# Substitutions in a nanobody against a heavy metal transport/detoxification protein

The target is a heavy metal transport/detoxification protein from Actinomycetes.

Target sequence: MTQPSDVSRNLPMASNDTGPAESPADPGAPVTGTYAVDGMTCGHCAHAVTQELSAVAGVRDVQVDLVAGGTSTVTVVSDAPLDEAAVTAALEEAGDYTLV

Starting nanobody, numbered sequentially along the chain: QVQLQESGGGLVQPGGSLRLSCSASGSDIRMLYAGWYRQALGKQRELVANIGRRGRTRYIDSVKGRFTISRDNAKNMVYLQMNSLKPEDTAVYFCNAAIRDYARGGLIPSYWGQGTQVTVSS

Modelled complex:
Amino acid sequence: MTQPSDVSRNLPMASNDTGPAESPADPGAPVTGTYAVDGMTCGHCAHAVTQELSAVAGVRDVQVDLVAGGTSTVTVVSDAPLDEAAVTAALEEAGDYTLV
Amino acid sequence: QVQLQESGGGLVQPGGSLRLSCSASGSDIRMLYAGWYRQALGKQRELVANIGRRGRTRYIDSVKGRFTISRDNAKNMVYLQMNSLKPEDTAVYFCNAAIRDYARGGLIPSYWGQGTQVTVSS
Repeated sequence: MTQPSDVSRNLPMASNDTGPAESPADPGAPVTGTYAVDGMTCGHCAHAVTQELSAVAGVRDVQVDLVAGGTSTVTVVSDAPLDEAAVTAALEEAGDYTLV
Repeated sequence: QVQLQESGGGLVQPGGSLRLSCSASGSDIRMLYAGWYRQALGKQRELVANIGRRGRTRYIDSVKGRFTISRDNAKNMVYLQMNSLKPEDTAVYFCNAAIRDYARGGLIPSYWGQGTQVTVSS
């Protein structure tokens, strides 16, 4: 009962610049998630977040764009879309940070 | 290997109570973030309540004051006490948890239980 894939893709890129949001025909491709995170104040905070998120099953890479005293952006590359519970757990373990 | 198992579902009259339990089985693990979700027939699964390792809780508005999520860290258990049940609470309830697995180097996998049916009907 799989719905036919959307064939309107002209230039399929990892960023989904020109087509549908996902590439359903390639379920094994890594995915990128971007998370808004409140509460980080310093480089030590960014390191702790990186360590804990890297422990989440399936995570390949983590990058933190720190905005001290504001909302930071955390980018995670993983084997499959991550459960929000796992991301939330990692942020709490790192320093009680919250998703926005 | 780690598994989540729910229990405590059943049939209850409106205004009644049920207590759901979720047990994480496995050696050398710690339950981190956990929550209860529900899926009514023909609807998408929705969050009901969640609880962090240190006890921070969150509830959707429709269950506040009626449901209480709690945990027992020593037993790797999460509970959902459901009071003043209404027909709209009828659904399959699922436990979801992120678990630190020390036998796997502290990896944090996440798991879903199989679900337990809650039916509120006269």

All structures and binding effects here are computed with a model, not measured.

## G106W

The binder's Gly106, in CDR3, only grazes target Ala55. Is binding predicted to get better or worse with tryptophan here?

Far worse, most likely. The mutant has no reliable modelled pose, perhaps because the loop needs glycine's small size or flexibility. The starting design stays.

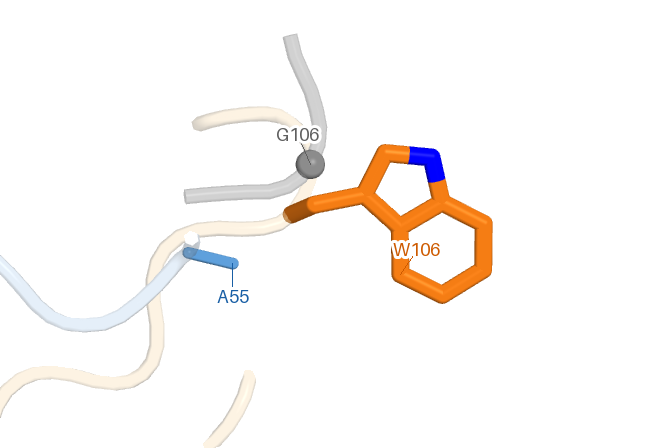
G106W beside target Ala55, with the old residue gray, the new one orange and the target blue. The close-ups each come from a single predicted structure, whose polar contacts are dashed; some don't hold up in repeat predictions, and the text doesn't count them.

## R54H

In the binder's CDR2, Arg54 hydrogen-bonds to the backbone of target Glu92. Would you class histidine's predicted effect as affinity-enhancing, affinity-reducing or neutral?

Neutral. His54 makes no lasting target contact, which suggests the original bond is dispensable. The substitution is not kept.

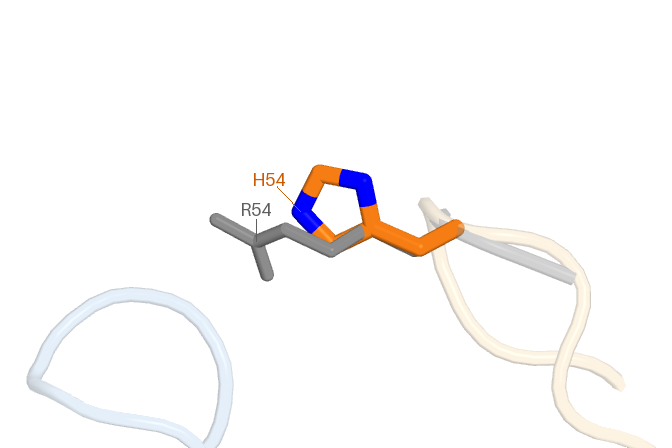
R54H, with the old binder overlaid on the new pose and no target residue near enough to draw.

## A98V

The binder's Ala98, in CDR3, rests against Ala86 on a target helix. Tighter or looser predicted binding with valine?

Neither, really. Val98 adds target Ala85 and Ala89, but the pose shifts, breaking the bonds from binder Arg54 and Ser110 to target Glu92 and Asp83, respectively. Gains and losses may cancel, and Ala98 stays.

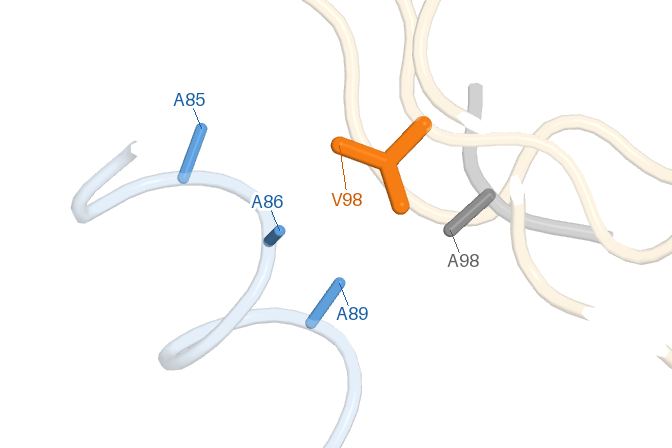
A98V with target Ala85, Ala86 and Ala89.

## L32Y

Leu32, in the binder's CDR1, lies against target Ala89 and Glu93. Does tyrosine make predicted binding worse or better?

Much worse, most likely. No dependable pose emerges, possibly because the larger ring crowds the target helix. Leu32 stays.

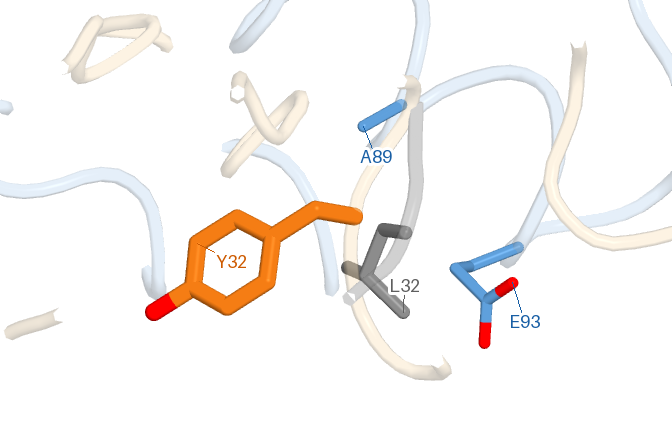
L32Y overlaid on the earlier pose, with target Ala89 and Glu93.

## L32F

Phenylalanine now replaces the same binder leucine beside target Ala89 and Glu93. Is it expected to enhance affinity, reduce it or be neutral?

It sharply reduces predicted affinity and is dropped. Again the binder finds no convincing placement. Since phenylalanine lacks tyrosine's hydroxyl, the bulky ring is the likely shared problem.

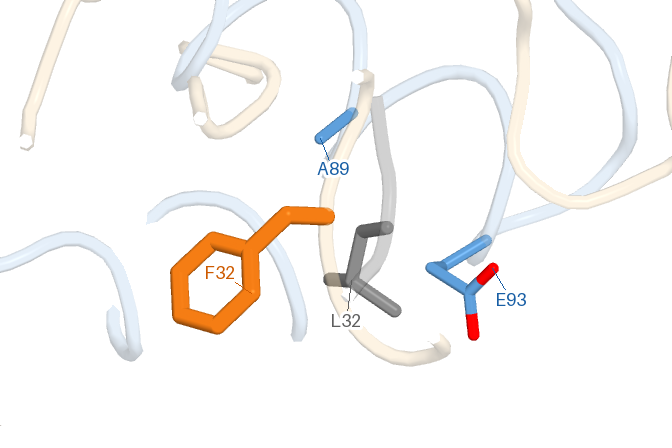
L32F overlaid on the earlier pose, with target Ala89 and Glu93.

## I108V

The binder's Ile108, in CDR3, forms backbone-to-backbone hydrogen bonds with target Ala55 and Ala57 and nestles against Ala55 and Val56. Tighter or looser modelled binding with valine?

Far looser. Val108 keeps only its contacts with target Ala55, and binder Arg100 loses its salt bridge to target Glu93. Isoleucine's extra carbon may help seat the loop, and Ile108 stays.

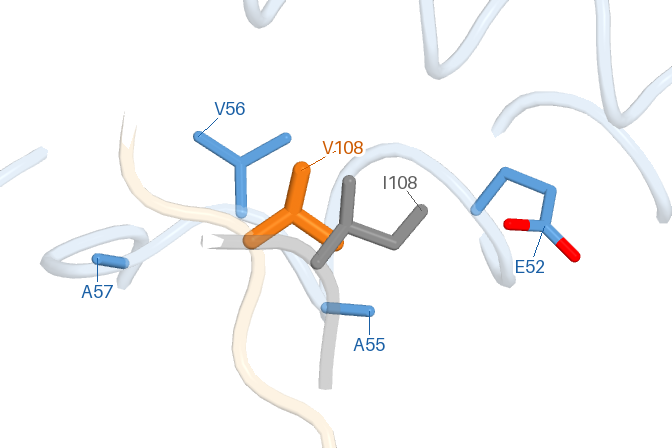
I108V with target Glu52, Ala55, Val56 and Ala57.

## G106V

Valine replaces binder Gly106, which just brushes target Ala55. Should we expect better or worse binding?

Far worse, most likely, with no trustworthy pose. Valine is much smaller than tryptophan yet fares poorly too, suggesting a need for glycine's backbone freedom or minimal bulk. Gly106 stays.

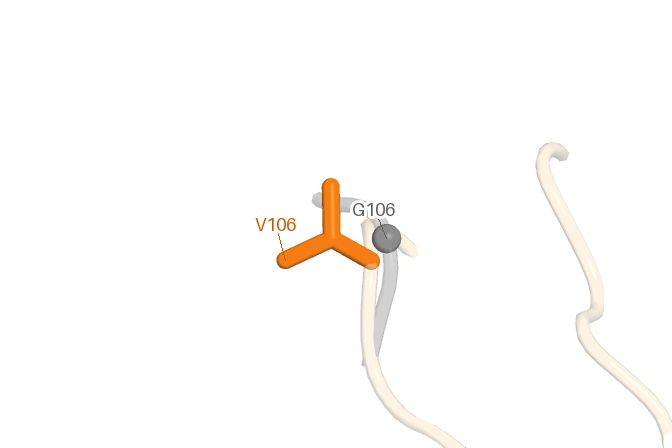
G106V, with no target residue near enough to draw.

## R100N

Arg100, in the binder's CDR3, forms salt bridges with target Glu52 and Glu93. How would you classify asparagine's predicted effect: affinity-enhancing, affinity-reducing or neutral?

Strongly affinity-reducing. The mutant cannot be placed with confidence, probably because a short, uncharged amide cannot replace those salt bridges. Arg100 stays.

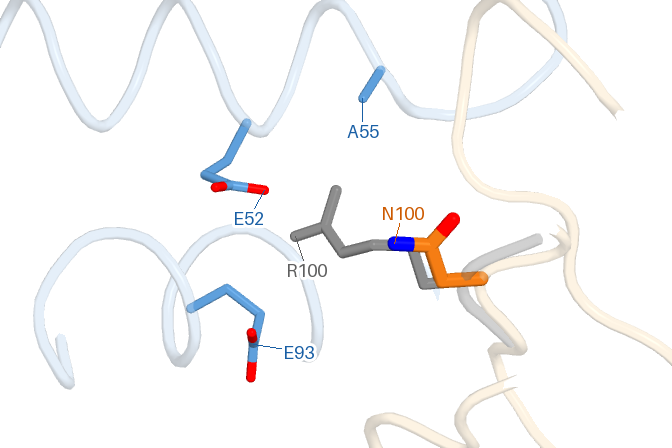
R100N overlaid on the earlier pose, with target Glu52, Ala55 and Glu93.

## P109W

The binder's Pro109, in CDR3, scarcely reaches Ala57 in a target loop. Tighter or looser predicted binding with tryptophan?

Tighter, making this the best design so far. Trp109 lies against target Ala57. Binder Leu107 gains target Ala55, while binder Ile108 trades its packing there for target Ala86 and Ala90. This broader nonpolar contact seems to outweigh two losses: binder Ala98 leaves target Ala86, and binder Arg100 releases target Glu93. Trp109 is carried forward.

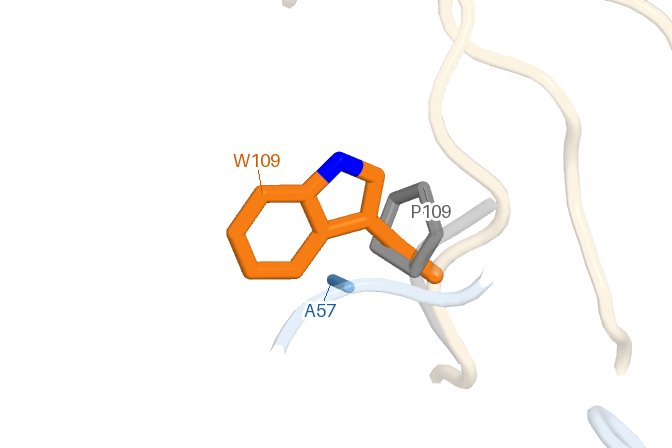
P109W beside target Ala57, with the old binder overlaid on the new pose.

## R100H

In the P109W design, binder Arg100 still pairs with target Glu52. Does predicted binding get worse or better with histidine?

Much worse, most likely. His100 holds no stable target contact, and binder Arg53 loses its backbone hydrogen bond to target Glu92. Like asparagine, the mostly neutral histidine probably lacks the necessary reach and charge. Arg100 stays.

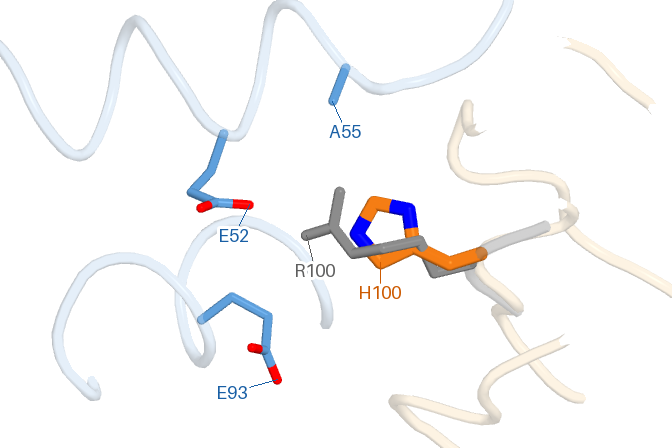
R100H with target Glu52, Ala55 and Glu93.

## S110H

Ser110, in the binder's CDR3, touches and hydrogen-bonds to target Asp83. Is histidine predicted to be affinity-enhancing, affinity-reducing or neutral?

Affinity-reducing, by a wide margin. The pose shifts, and although His110 touches target Asp83, neither it nor the binder's framework Trp112 keeps a hydrogen bond there. Binder Ile108 also exchanges target Ala86 for Ala55. The ring may be too large, and Ser110 stays.

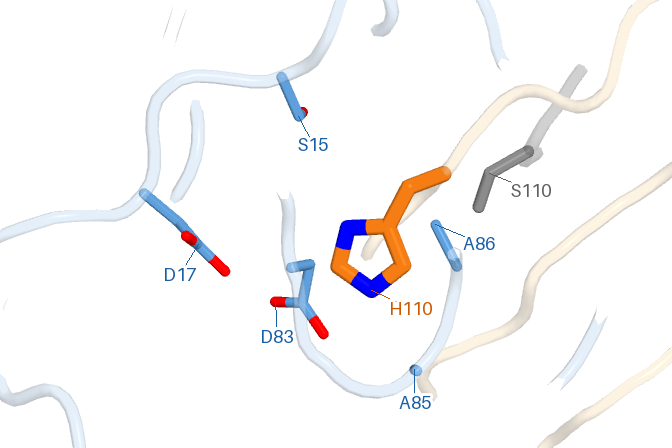
S110H with target Ser15, Asp17, Asp83, Ala85 and Ala86.

## L107M

The binder's Leu107, in CDR3, sits against target Ala55 and Ala57. Tighter or looser computed binding with methionine?

Neither, really. Met107 keeps only target Ala55, while binder Arg100 regains its salt bridge to target Glu93, perhaps an even trade. Leu107 stays.

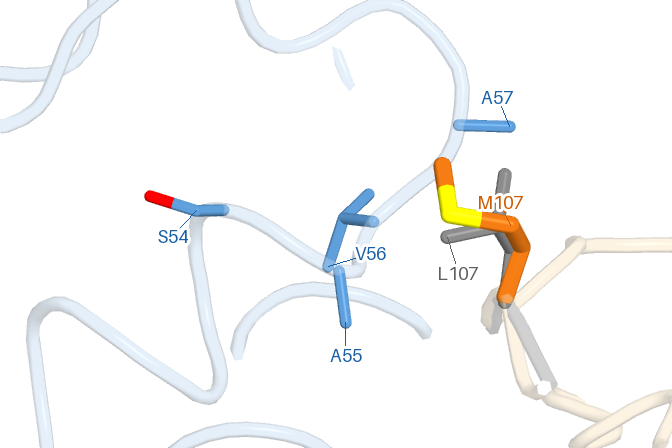
L107M near target Ser54 through Ala57, with the old binder overlaid on the new pose.

## I108L

Besides its backbone bonds, binder Ile108 now contacts target Val56, Ala86 and Ala90. Is binding expected to get better or worse with its isomer, leucine?

Worse, most likely. Leu108 retains the backbone bonds but loses target Ala90, and binder Arg53's bond to target Glu92 disappears. Shape appears to matter here as well as size. Ile108 stays.

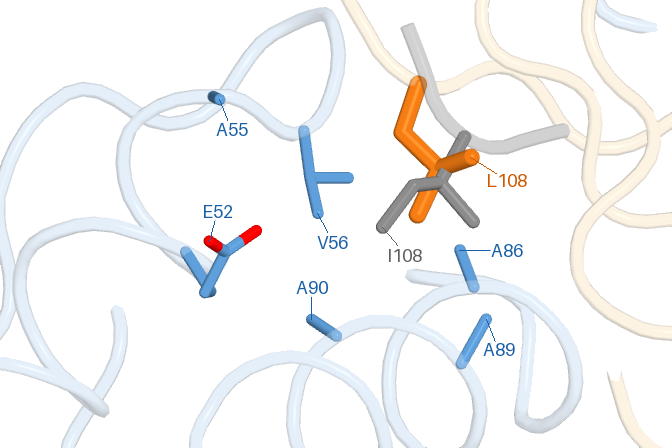
I108L with target Glu52, Ala55, Val56, Ala86, Ala89 and Ala90.

## Y33V

Tyr33, in the binder's CDR1, covers Ala85, Thr88 and Ala89 on a target helix. Would you class valine's predicted effect as affinity-enhancing, affinity-reducing or neutral?

Affinity-enhancing. Val33 touches the same residues, the pose shifts, and binder Arg58 in CDR2 gains a salt bridge to target Glu84. The smaller side chain may let the binder settle where that pair can form. Y33V/P109W becomes the best design so far.

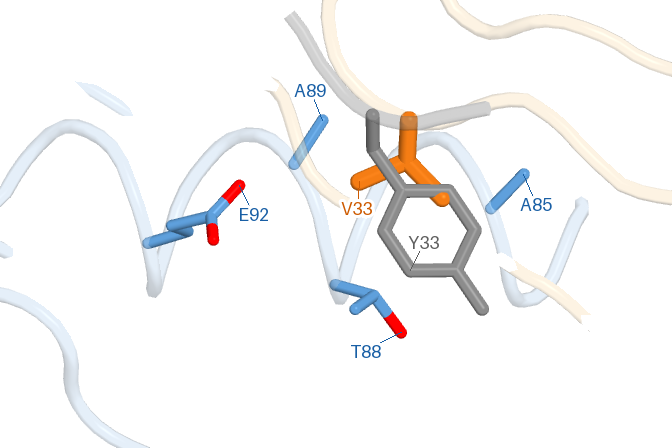
Y33V with target Ala85, Thr88, Ala89 and Glu92.

## S110R

In Y33V/P109W, binder Ser110 still hydrogen-bonds to target Asp83. Tighter or looser predicted binding with arginine?

Far looser. Arg110 forms a salt bridge with target Asp83, but the pose moves. Target Glu93 switches from binder Arg53 to Arg30 and Arg100, and binder Ala98 and Ile108 lose target Ala85 and Ala86, respectively. As with histidine, bulk probably disturbs nearby packing. Ser110 stays.

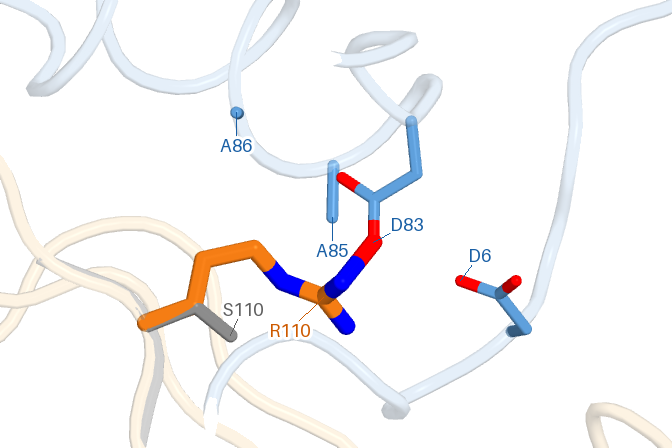
S110R near target Asp6, Asp83, Ala85 and Ala86, with the old binder overlaid on the new pose.

## I108A

Alanine replaces binder Ile108, which spans target Val56, Ala86 and Ala90. Does modelled binding get worse or better?

Far worse, most likely. The backbone bonds survive, but of those three residues Ala108 reaches only Val56. Binder Leu32 also loses target Glu93, while binder Tyr37 gains a hydrogen bond to target Glu84. Lost hydrophobic packing is the likely cost, and Ile108 stays.

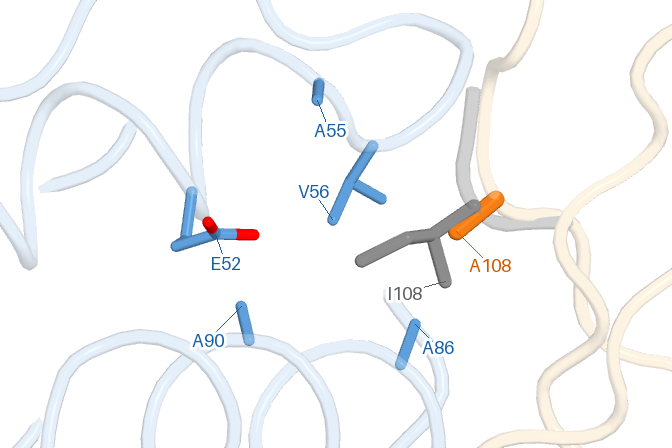
I108A with target Glu52, Ala55, Val56, Ala86 and Ala90.

## L107F

Phenylalanine replaces binder Leu107 against target Ala55 and Ala57. Is the expected effect affinity-enhancing, affinity-reducing or neutral?

Neutral. Phe107 touches the same two alanines. Together with methionine, this suggests the site accepts various large nonpolar side chains. Leu107 stays.

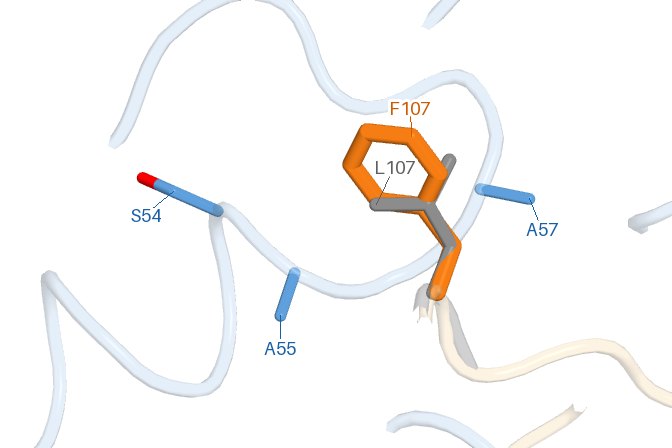
L107F near target Ser54, Ala55 and Ala57, with the old binder overlaid on the new pose.

## Y33V/P109W and what the target wants

The best design overall is Y33V/P109W, predicted to bind far better than the starting nanobody.

Final sequence: QVQLQESGGGLVQPGGSLRLSCSASGSDIRMLVAGWYRQALGKQRELVANIGRRGRTRYIDSVKGRFTISRDNAKNMVYLQMNSLKPEDTAVYFCNAAIRDYARGGLIWSYWGQGTQVTVSS

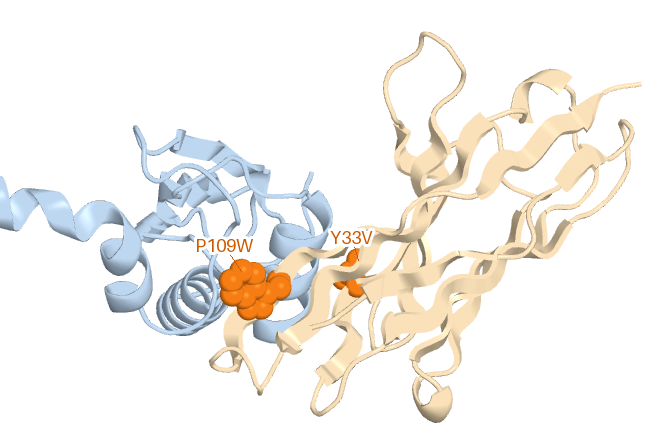
The final complex, with the target pale blue, the binder pale orange and the Y33V/P109W side chains as orange spheres.

The predictions favor closely fitted nonpolar side chains over the target's alanine-rich surface. Binder Ile108 appears central, joining backbone bonds at target Ala55 and Ala57 with packing against Val56, Ala86 and Ala90. Elsewhere on the binder, they favor leucine at 32, valine over tyrosine at 33, and tryptophan over proline at 109.

They also favor positive partners for several acidic residues: binder Arg100 for target Glu52, Arg53 for target Glu93, Arg58 for target Glu84, and Arg54 and Arg56 for target Asp96. Of these, only Arg100 is shown by substitution to matter. Target Asp83 is better served by hydrogen bonds from binder Ser110 and Trp112 than by an arginine at 110.

On the binder, the predictions argue against aromatic rings at 32, shorter neutral residues at 100, bulk at 110, and replacing Gly106 or Ile108. Positions 54, 98 and 107 tolerate the substitutions tried but gain nothing from them.